The binder covers a patch of beta strands and adjoining loops on a DUF402 domain-containing protein from Chloroflexota. The patch mixes aromatic and aliphatic side chains with polar and charged ones.

Target: MPGMNELTIYKCDAHGKVIWQYQGQVSSREGSIIVVISYFNREDTPFQGIVFKTNDRFIETFYTDRWYNMFEIHDREDGHIKGWYCNIGRPAELKGKSGLFYEDLALDLWVTPDGTQQVLDEDEFYALKLDNDTQAQALAGLAQVQEFFYCKFKA

Starting binder: MSYKPYDLEELERIGESGDREKFFDEALDVAYAIMYVVRRNNPDNAEKAYKELFSDPEFQKLLRLVAKYANPEQIEEFFEAIREFFQ

This is the structural model for those sequences.
């Protein structure tokens, strides 16, 4: 069983099947917003010209009322921000004693430290053939998180 | 990440190894993964979801493993977790 301030994060595919799980420490929980701290638990993984290193620190913001999350990634050695990885998916749900579930809809936004945005896996997203309402919500979620970062980097 | 979502064959091997705490933690993860799908498929009818859960072949296999390898306190906790999930 996870500890008192710990959540098990269950990443689900578009059909609700759990495809990945990990532990994270709850940093804050206010209203619809849950912030979890976790550490990258894989071998060094190349991604978009950078490397996600084992034990890189992920500050993960989940929303129970938005169709995206935001993972802010910090280098394990000097703490610099490597970027933001945002999954587009159904709002997070807290279930059971310490479970957080989210359904990933394949669509992602990668934001580099200078604010450059890249939409990832659009072809995979459309191949899911989601019903019209779900697809519209996912695309609205993408637009919302894009607007958030656009405004962040204009300030 | 090195951890897979669930694998009933691996869970059985853990049970056979005698590591009761690891067995139970993994069994709960498997239960949550199955229950999530069943509840998701029945969002407005918890009674139907509960019946479908106990008819699911993978969940029945999980129950058999829990009965075999978990201690009585863990078994009680397992069923309480199921009830709480469907609340």
């Amino acid at each position: 069983m996870p500890g008192m301030n710990e959540l098990t994060i269950y990443k689900c595919d578009a059909h609700g099947k759990v495809i990945w799980q990990y532990q994270g420490q709850v940093s804050s929980r206010e209203g619809s917003i849950i912030v979890v701290i976790s550490y990258f638990n894989r071998e060094d993984t190349p991604f978009q010209g950078i490397v996600f290193k084992t034990n890189d620190r992920f500050i993960e913001t989940f929303y129970t009322d938005r169709w995206y999350n935001m993972f802010e990634i910090h280098d394990r050695e000097d703490g610099h921000i490597k970027g933001w990885y945002c999954n587009i998916g159904r709002p997070a749900e807290l279930k059971g004693k310490s479970g957080l579930f989210y359904e990933d809809l394949a669509l992602d936004l990668w934001v580099t430290p200078d604010g450059t945005q890249q939409v990832l896996d659009e072809d995979e997203f459309y191949a899911l053939k989601l019903d019209n309402d779900t697809q519209a919500q996912a695309l609205a979620g993408l637009a919302q998180v894009q607007e958030f970062f656009y405004c962040k980097f204009k300030a | 990440m090195s951890y897979k979502p669930y694998d009933l064959e691996e869970l059985e091997r853990i049970g056979e190894s005698g590591d009761r705490e690891k067995f139970f933690d993994e069994a709960l993860d498997v239960a949550y993964a199955i229950m999530y799908v069943v509840r998701r498929n029945n969002p407005d009818n918890a009674e139907k979801a509960y019946k479908e859960l106990f008819s699911d072949p993978e969940f029945q296999k999980l129950l058999r493993l829990v009965a075999k390898y978990a201690n009585p306190e863990q078994i009680e906790e397992f069923f309480e977790a199921i009830r709480e999930f469907f609340q």

This 87-residue minibinder presents its N-terminal loop, helix 2 and helix 5. All structures and binding effects here are computed predictions, not measurements. Each variant changes binder residues in the parent, the best design up to that point.

## Variant 1

What happens with tyrosine in place of Met1, which rests on target Tyr22, and phenylalanine in place of Asp25, which hydrogen-bonds from helix 2 to the target's Met1 backbone?

Prediction: Binding is far less likely, by the model, and no reliable placement emerges. Either ring may be too bulky.

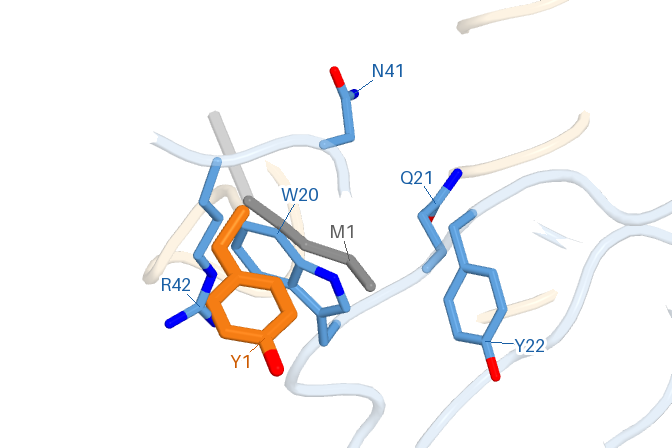
Tyrosine replacing Met1, overlaid on the parent's pose near target Trp20, Gln21 and Tyr22, with the old side chain gray, the new orange and the target blue. The close-ups each come from a single predicted structure, whose polar contacts are dashed; the text counts only contacts that most of the models share.

## Variant 2

Loop residue Ser2 grazes target Trp20, while Arg39 in helix 2 has no lasting contact. What follows from glycine and tyrosine, respectively, in their places?

Prediction: The pair is predicted to strengthen binding, and this variant becomes the parent. Tyr39 lies against target Glu93 and Lys95 and hydrogen-bonds to Glu93; binder Phe85 gains a backbone hydrogen bond to Lys95. The ring plausibly suits these long side chains, though glycine may also contribute.

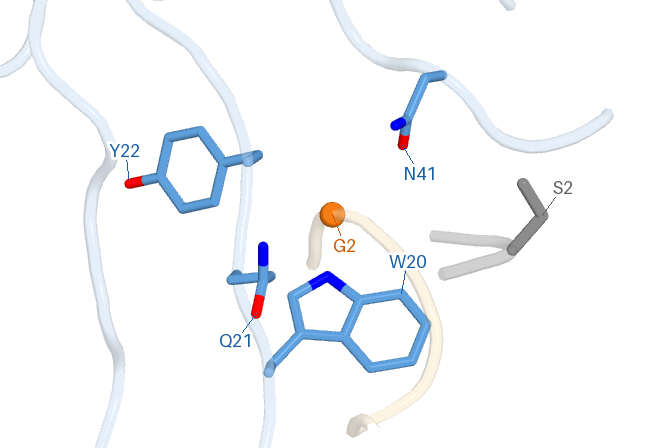
Glycine replacing Ser2 near target Trp20, Gln21 and Tyr22, with the old binder overlaid on the new pose.

## Variant 3

Loop residue Lys4 brushes target Trp20. Arg40, in helix 2, touches target His15, hydrogen-bonds to the Ala14 backbone and forms a salt bridge with Glu103. What about phenylalanine in place of Lys4 and tyrosine in place of Arg40?

Prediction: The model rates binding less likely. Phe4 meets target Val18, Trp20 and Gln21, and Tyr40 hydrogen-bonds to Ala14, Arg90 and Glu103. Losing the salt bridge, along with binder Tyr36's hold on Glu103, may outweigh these contacts.

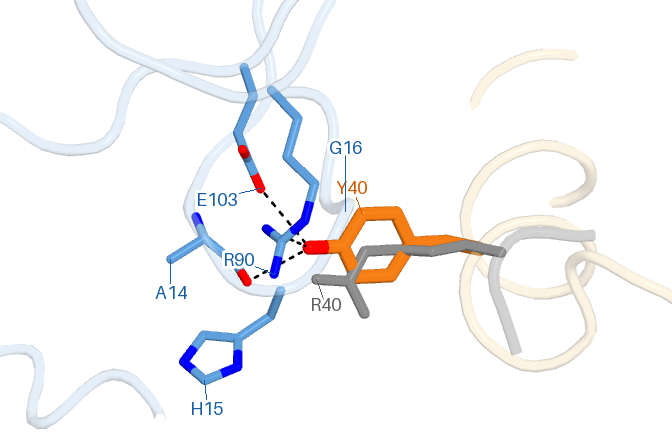
Tyrosine replacing Arg40 among target Ala14, His15, Arg90 and Glu103.

## Variant 4

What comes of alanine in place of Arg40, the partner of target Glu103, and arginine in place of Glu77, which has no stable contact from helix 5?

Prediction: Predicted binding weakens sharply, with no dependable pose. Alanine cannot form the salt bridge, a likely but unisolated cause.

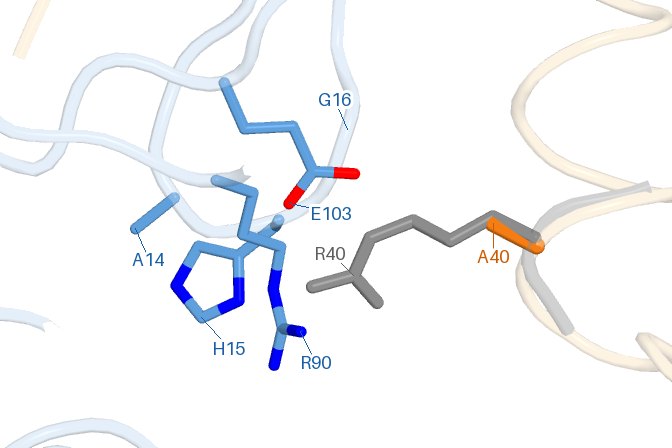
Alanine replacing Arg40, overlaid on the parent's pose near target Ala14, His15 and Glu103.

## Variant 5

Leu28 in helix 2 makes no regular contact, while Phe85 in helix 5 lies against target Lys95 and Phe101. How does lysine in place of Leu28, with isoleucine in place of Phe85, fare?

Prediction: This variant is much less likely to bind, by the model, which cannot place it confidently. Lost aromatic packing or a charge disturbing the fold could be responsible.

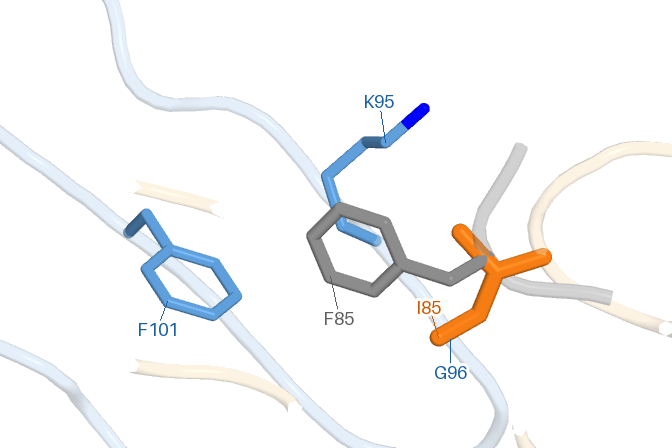
Isoleucine replacing Phe85, overlaid on the parent's pose near target Lys95 and Phe101.

## Variant 6

In the loop, Tyr3 touches target Trp20 and Gln21, bonding to Gln21 through backbone and side chain; Lys4 skims Trp20. What about glutamine in place of Tyr3 and arginine in place of Lys4?

Prediction: Binding is predicted to strengthen, making this the parent. Gln3 keeps only the backbone hydrogen bond, while Arg4 settles against Trp20. Arginine's flat, charged end suits an aromatic ring, though neither change is tested alone.

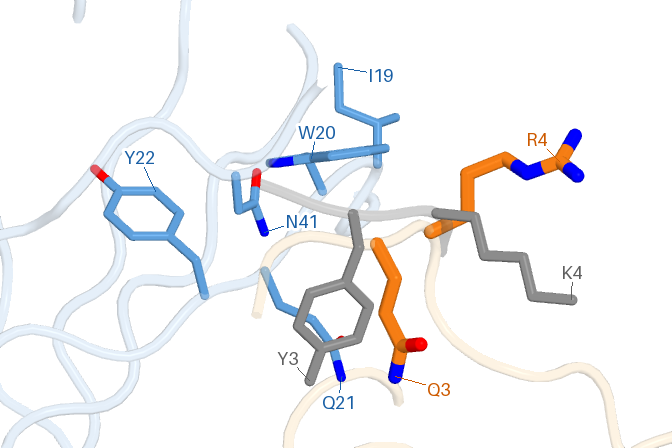
Glutamine and arginine replacing Tyr3 and Lys4 beside target Trp20 and Gln21.

## Variant 7

In helix 2, Val37 grazes target Gly16 and Lys17, and binder Asn41 has no persistent contact. What do tyrosine in place of Val37 and glutamine in place of Asn41 do?

Prediction: They make binding less likely, by the model. Tyr37 reaches target Lys17 and Gln41 bonds to the His15 backbone, while binder Arg40 shifts from His15 toward Gly16 and Arg90. These contacts do not clearly explain the decline.

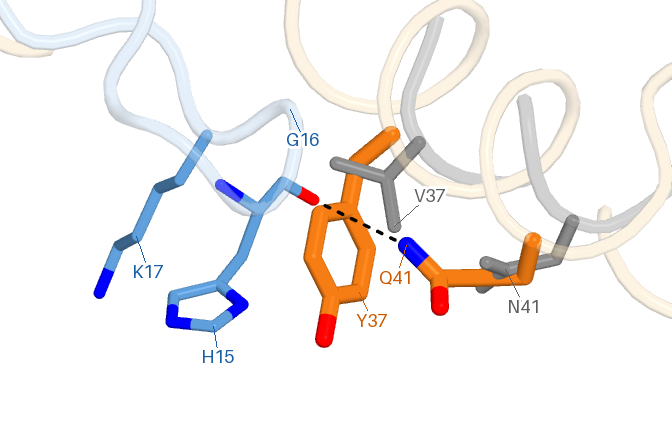
Tyrosine and glutamine replacing Val37 and Asn41 near target His15, Gly16 and Lys17.

## Variant 8

Gly2 lightly touches target Trp20 through Tyr22, and Asp25 bonds to the target's Met1 backbone. What follows from phenylalanine in place of Gly2 and leucine in place of Asp25?

Prediction: Much weaker binding is expected. Phe2 leans on Trp20, and Leu25 loses steady contact. The loop may need glycine's small size or flexibility.

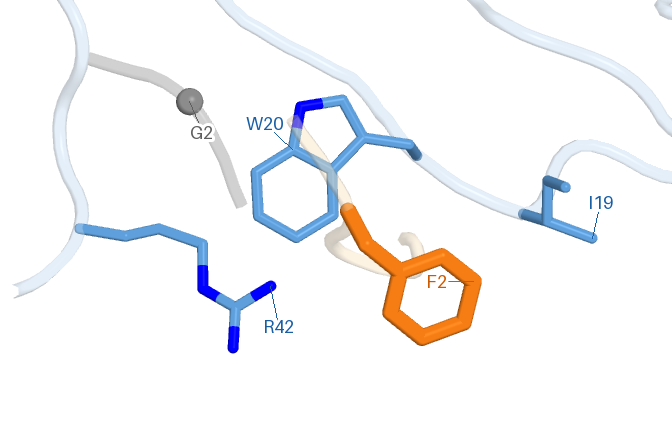
Phenylalanine replacing Gly2 near target Ile19 and Trp20, with the old binder overlaid on the new pose.

## Variant 9

What about glutamate in place of Leu28, which has no steady target partner, and tyrosine in place of Val37, which skims target Gly16 and Lys17?

Prediction: The changes are predicted to weaken binding. Glu28 finds no partner, Tyr37 presses on Gly16 and Lys17, and binder Asp29 loses packing against target Tyr10. Both Tyr37 variants decline, suggesting the ring crowds this loop.

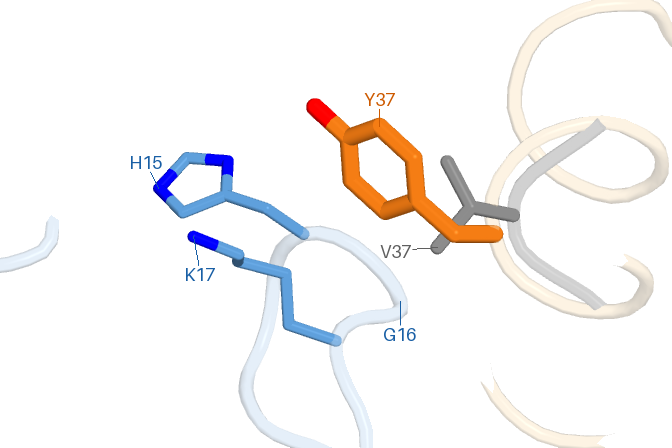
Tyrosine replacing Val37 beside target His15, Gly16 and Lys17.

## Variant 10

Asp29 in helix 2 hydrogen-bonds to target Tyr10 and Gln21, and Arg40 pairs with target Glu103. How does serine in place of Asp29, with asparagine in place of Arg40, fare?

Prediction: The model finds binding far less likely and offers no trustworthy pose. These shorter, neutral side chains probably cannot maintain the polar links.

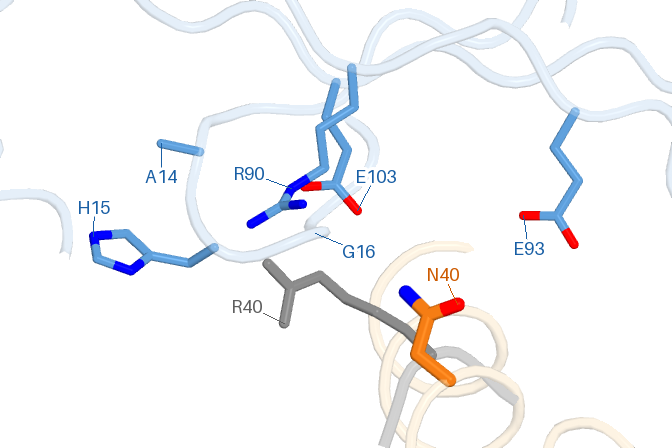
Asparagine replacing Arg40 near target Ala14, His15, Arg90 and Glu103.

## Variant 11

Loop residue Pro5 sits against target Val18, Ile19 and Gln21; binder Asn41 lacks a steady partner. What about leucine in place of Pro5 and glutamine in place of Asn41?

Prediction: Predicted binding is essentially unchanged, and the parent stays. Leu5 retains Val18, perhaps enough nonpolar contact, while Gln41 makes no lasting contact.

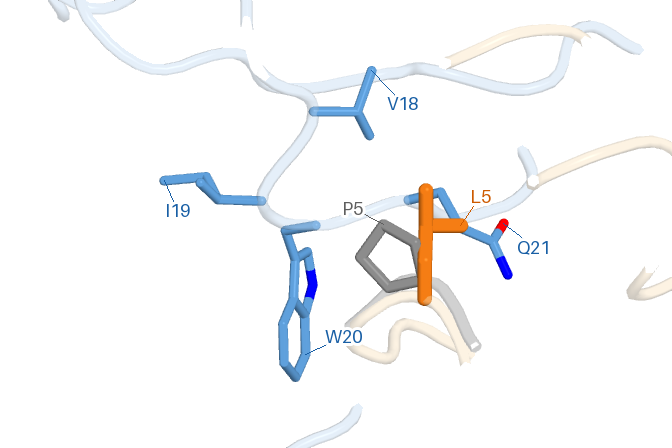
Leucine replacing Pro5 near target Val18, Ile19 and Gln21.

## Variant 12

Tyr36 in helix 2 nestles against target Cys12, Gly16 and Phe101 and hydrogen-bonds to Glu103. What happens with leucine in place of Tyr36 and asparagine in place of Asp25, the partner of target Met1?

Prediction: Binding becomes much less likely, by the model, with no convincing placement. Leucine lacks both ring and hydroxyl, making it the likelier cause.

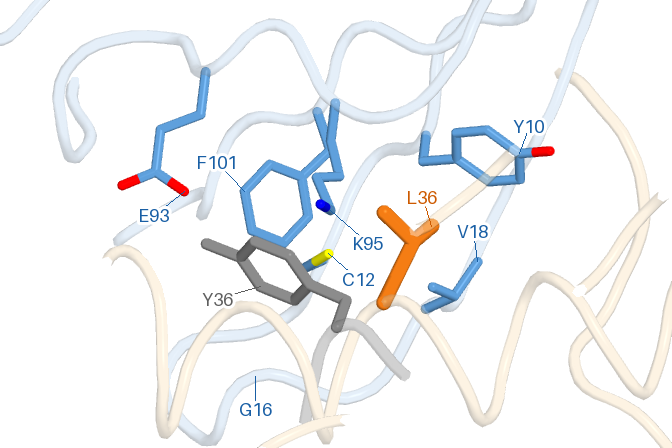
Leucine replacing Tyr36 near target Cys12, Gly16 and Phe101.

## Variant 13

Arg4 rests on target Trp20, and Pro5 on Val18, Ile19 and Gln21. What do tyrosine in place of Arg4 and arginine in place of Pro5 bring?

Prediction: They are predicted to weaken binding greatly. Tyr4 touches Val18 and Gln21, Arg5 disengages, and binder Gln3 loses its backbone bond to Gln21. The loop seems to slip from the strand.

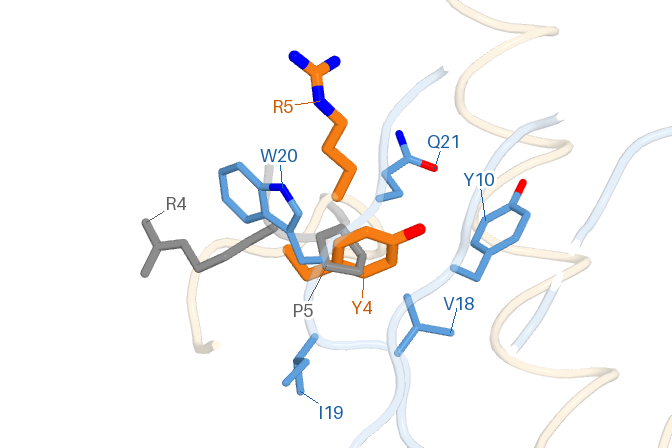
Tyrosine and arginine replacing Arg4 and Pro5 near target Val18, Trp20 and Gln21.

## Variant 14

Asp29 bonds to target Tyr10 and Gln21, and Tyr39 to target Glu93. What about isoleucine in place of Asp29 and arginine in place of Tyr39?

Prediction: This variant is less likely to bind, by the model. Ile29 merely touches Gln21, and Arg39 brings positive charge near target Lys95. Lost hydrogen bonds and repulsion may both matter.

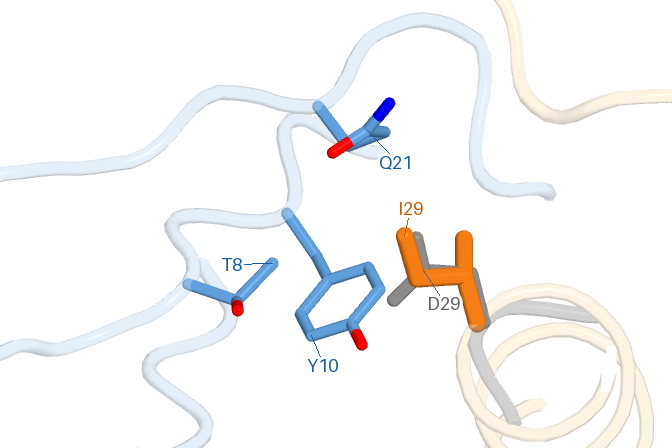
Isoleucine replacing Asp29 near target Thr8, Tyr10 and Gln21.

## Variant 15

Asp25 bonds to the target's Met1 backbone, and Glu84 in helix 5 brushes target Gly96 and Lys97. What follows from leucine in place of each?

Prediction: The modelled likelihood of binding holds level, and the parent remains. Leu25 lies against Met1, and Leu84 grazes Gly96. Asp25's hydrogen bond appears dispensable, which points to Phe2 as variant 8's problem.

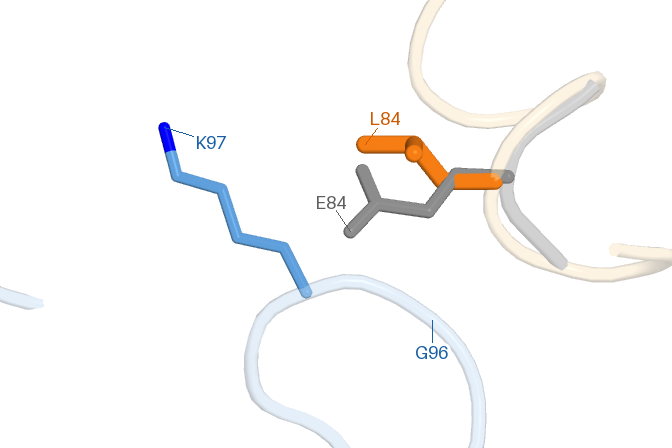
Leucine replacing Glu84 near target Gly96 and Lys97.

## Variant 16

What happens with arginine in place of Gly2, which skims target Trp20 through Tyr22, and aspartate in place of Glu84, which skims target Gly96 and Lys97?

Prediction: Weaker binding is predicted. Arg2 only grazes Gln21 and Tyr22, and Asp84 loses contact. Since position 84 tolerates leucine, losing glycine is the likelier cause.

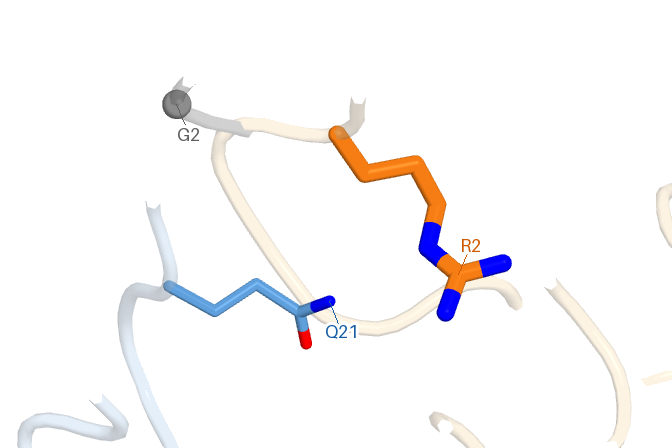
Arginine replacing Gly2 near target Gln21, with the old binder overlaid on the new pose.

## Variant 17

Gly2 and Pro5 lie along the target strand carrying Ile19 and Gln21. How does aspartate in place of Gly2, with glutamate in place of Pro5, fare?

Prediction: The model makes binding far less likely. Glu5 forms a salt bridge with target Lys17, but Asp2 disengages and binder Gln3 loses its backbone bond to Gln21. The new charges may pull the loop out of position.

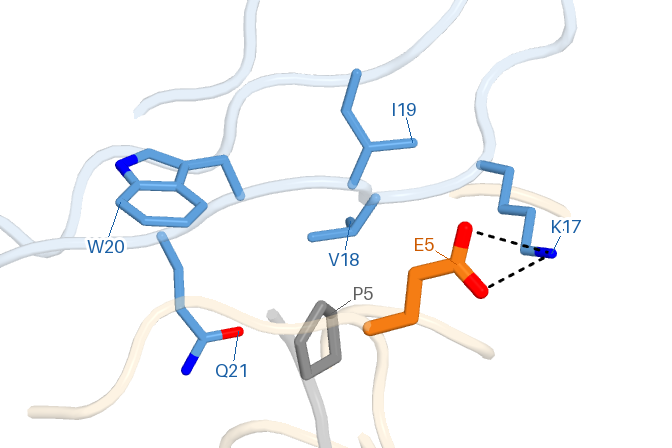
Glutamate replacing Pro5 near target Lys17, Val18 and Gln21.

## What the target wants

The best design overall is variant 6, carrying Gly2, Gln3, Arg4 and Tyr39. It has a confidently modelled interface and is predicted to be far more likely to bind than the starting binder.

Final binder: MGQRPYDLEELERIGESGDREKFFDEALDVAYAIMYVVYRNNPDNAEKAYKELFSDPEFQKLLRLVAKYANPEQIEEFFEAIREFFQ

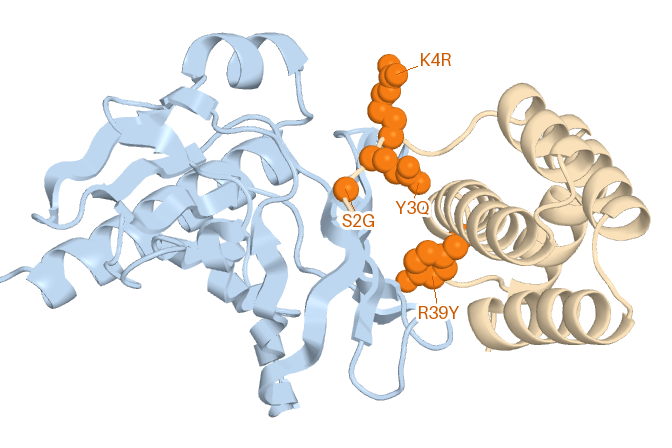
The final complex, with the target pale blue, the binder pale orange and side chains that differ from the start as orange spheres.

Because changes come in pairs, individual roles remain inferences. On helix 2, the predictions favor aspartate at 29 for target Tyr10 and Gln21, tyrosine at 36 for Phe101 and Glu103, tyrosine at 39 for Glu93 and Lys95, and arginine at 40 for Glu103. On helix 5, they favor an aromatic at 85 against target Lys95 and Phe101.

In the binder's loop, they favor glycine at 2, a backbone bond from position 3 to target Gln21, arginine at 4 against Trp20, and a nonpolar residue at 5. Binder positions 25, 41 and 84 tolerate some change. The predictions disfavor bulk at 2 or 37, charge at 2, 5 or 28, aromatics at 4, and new contacts that cost the links to target Gln21 or Glu103.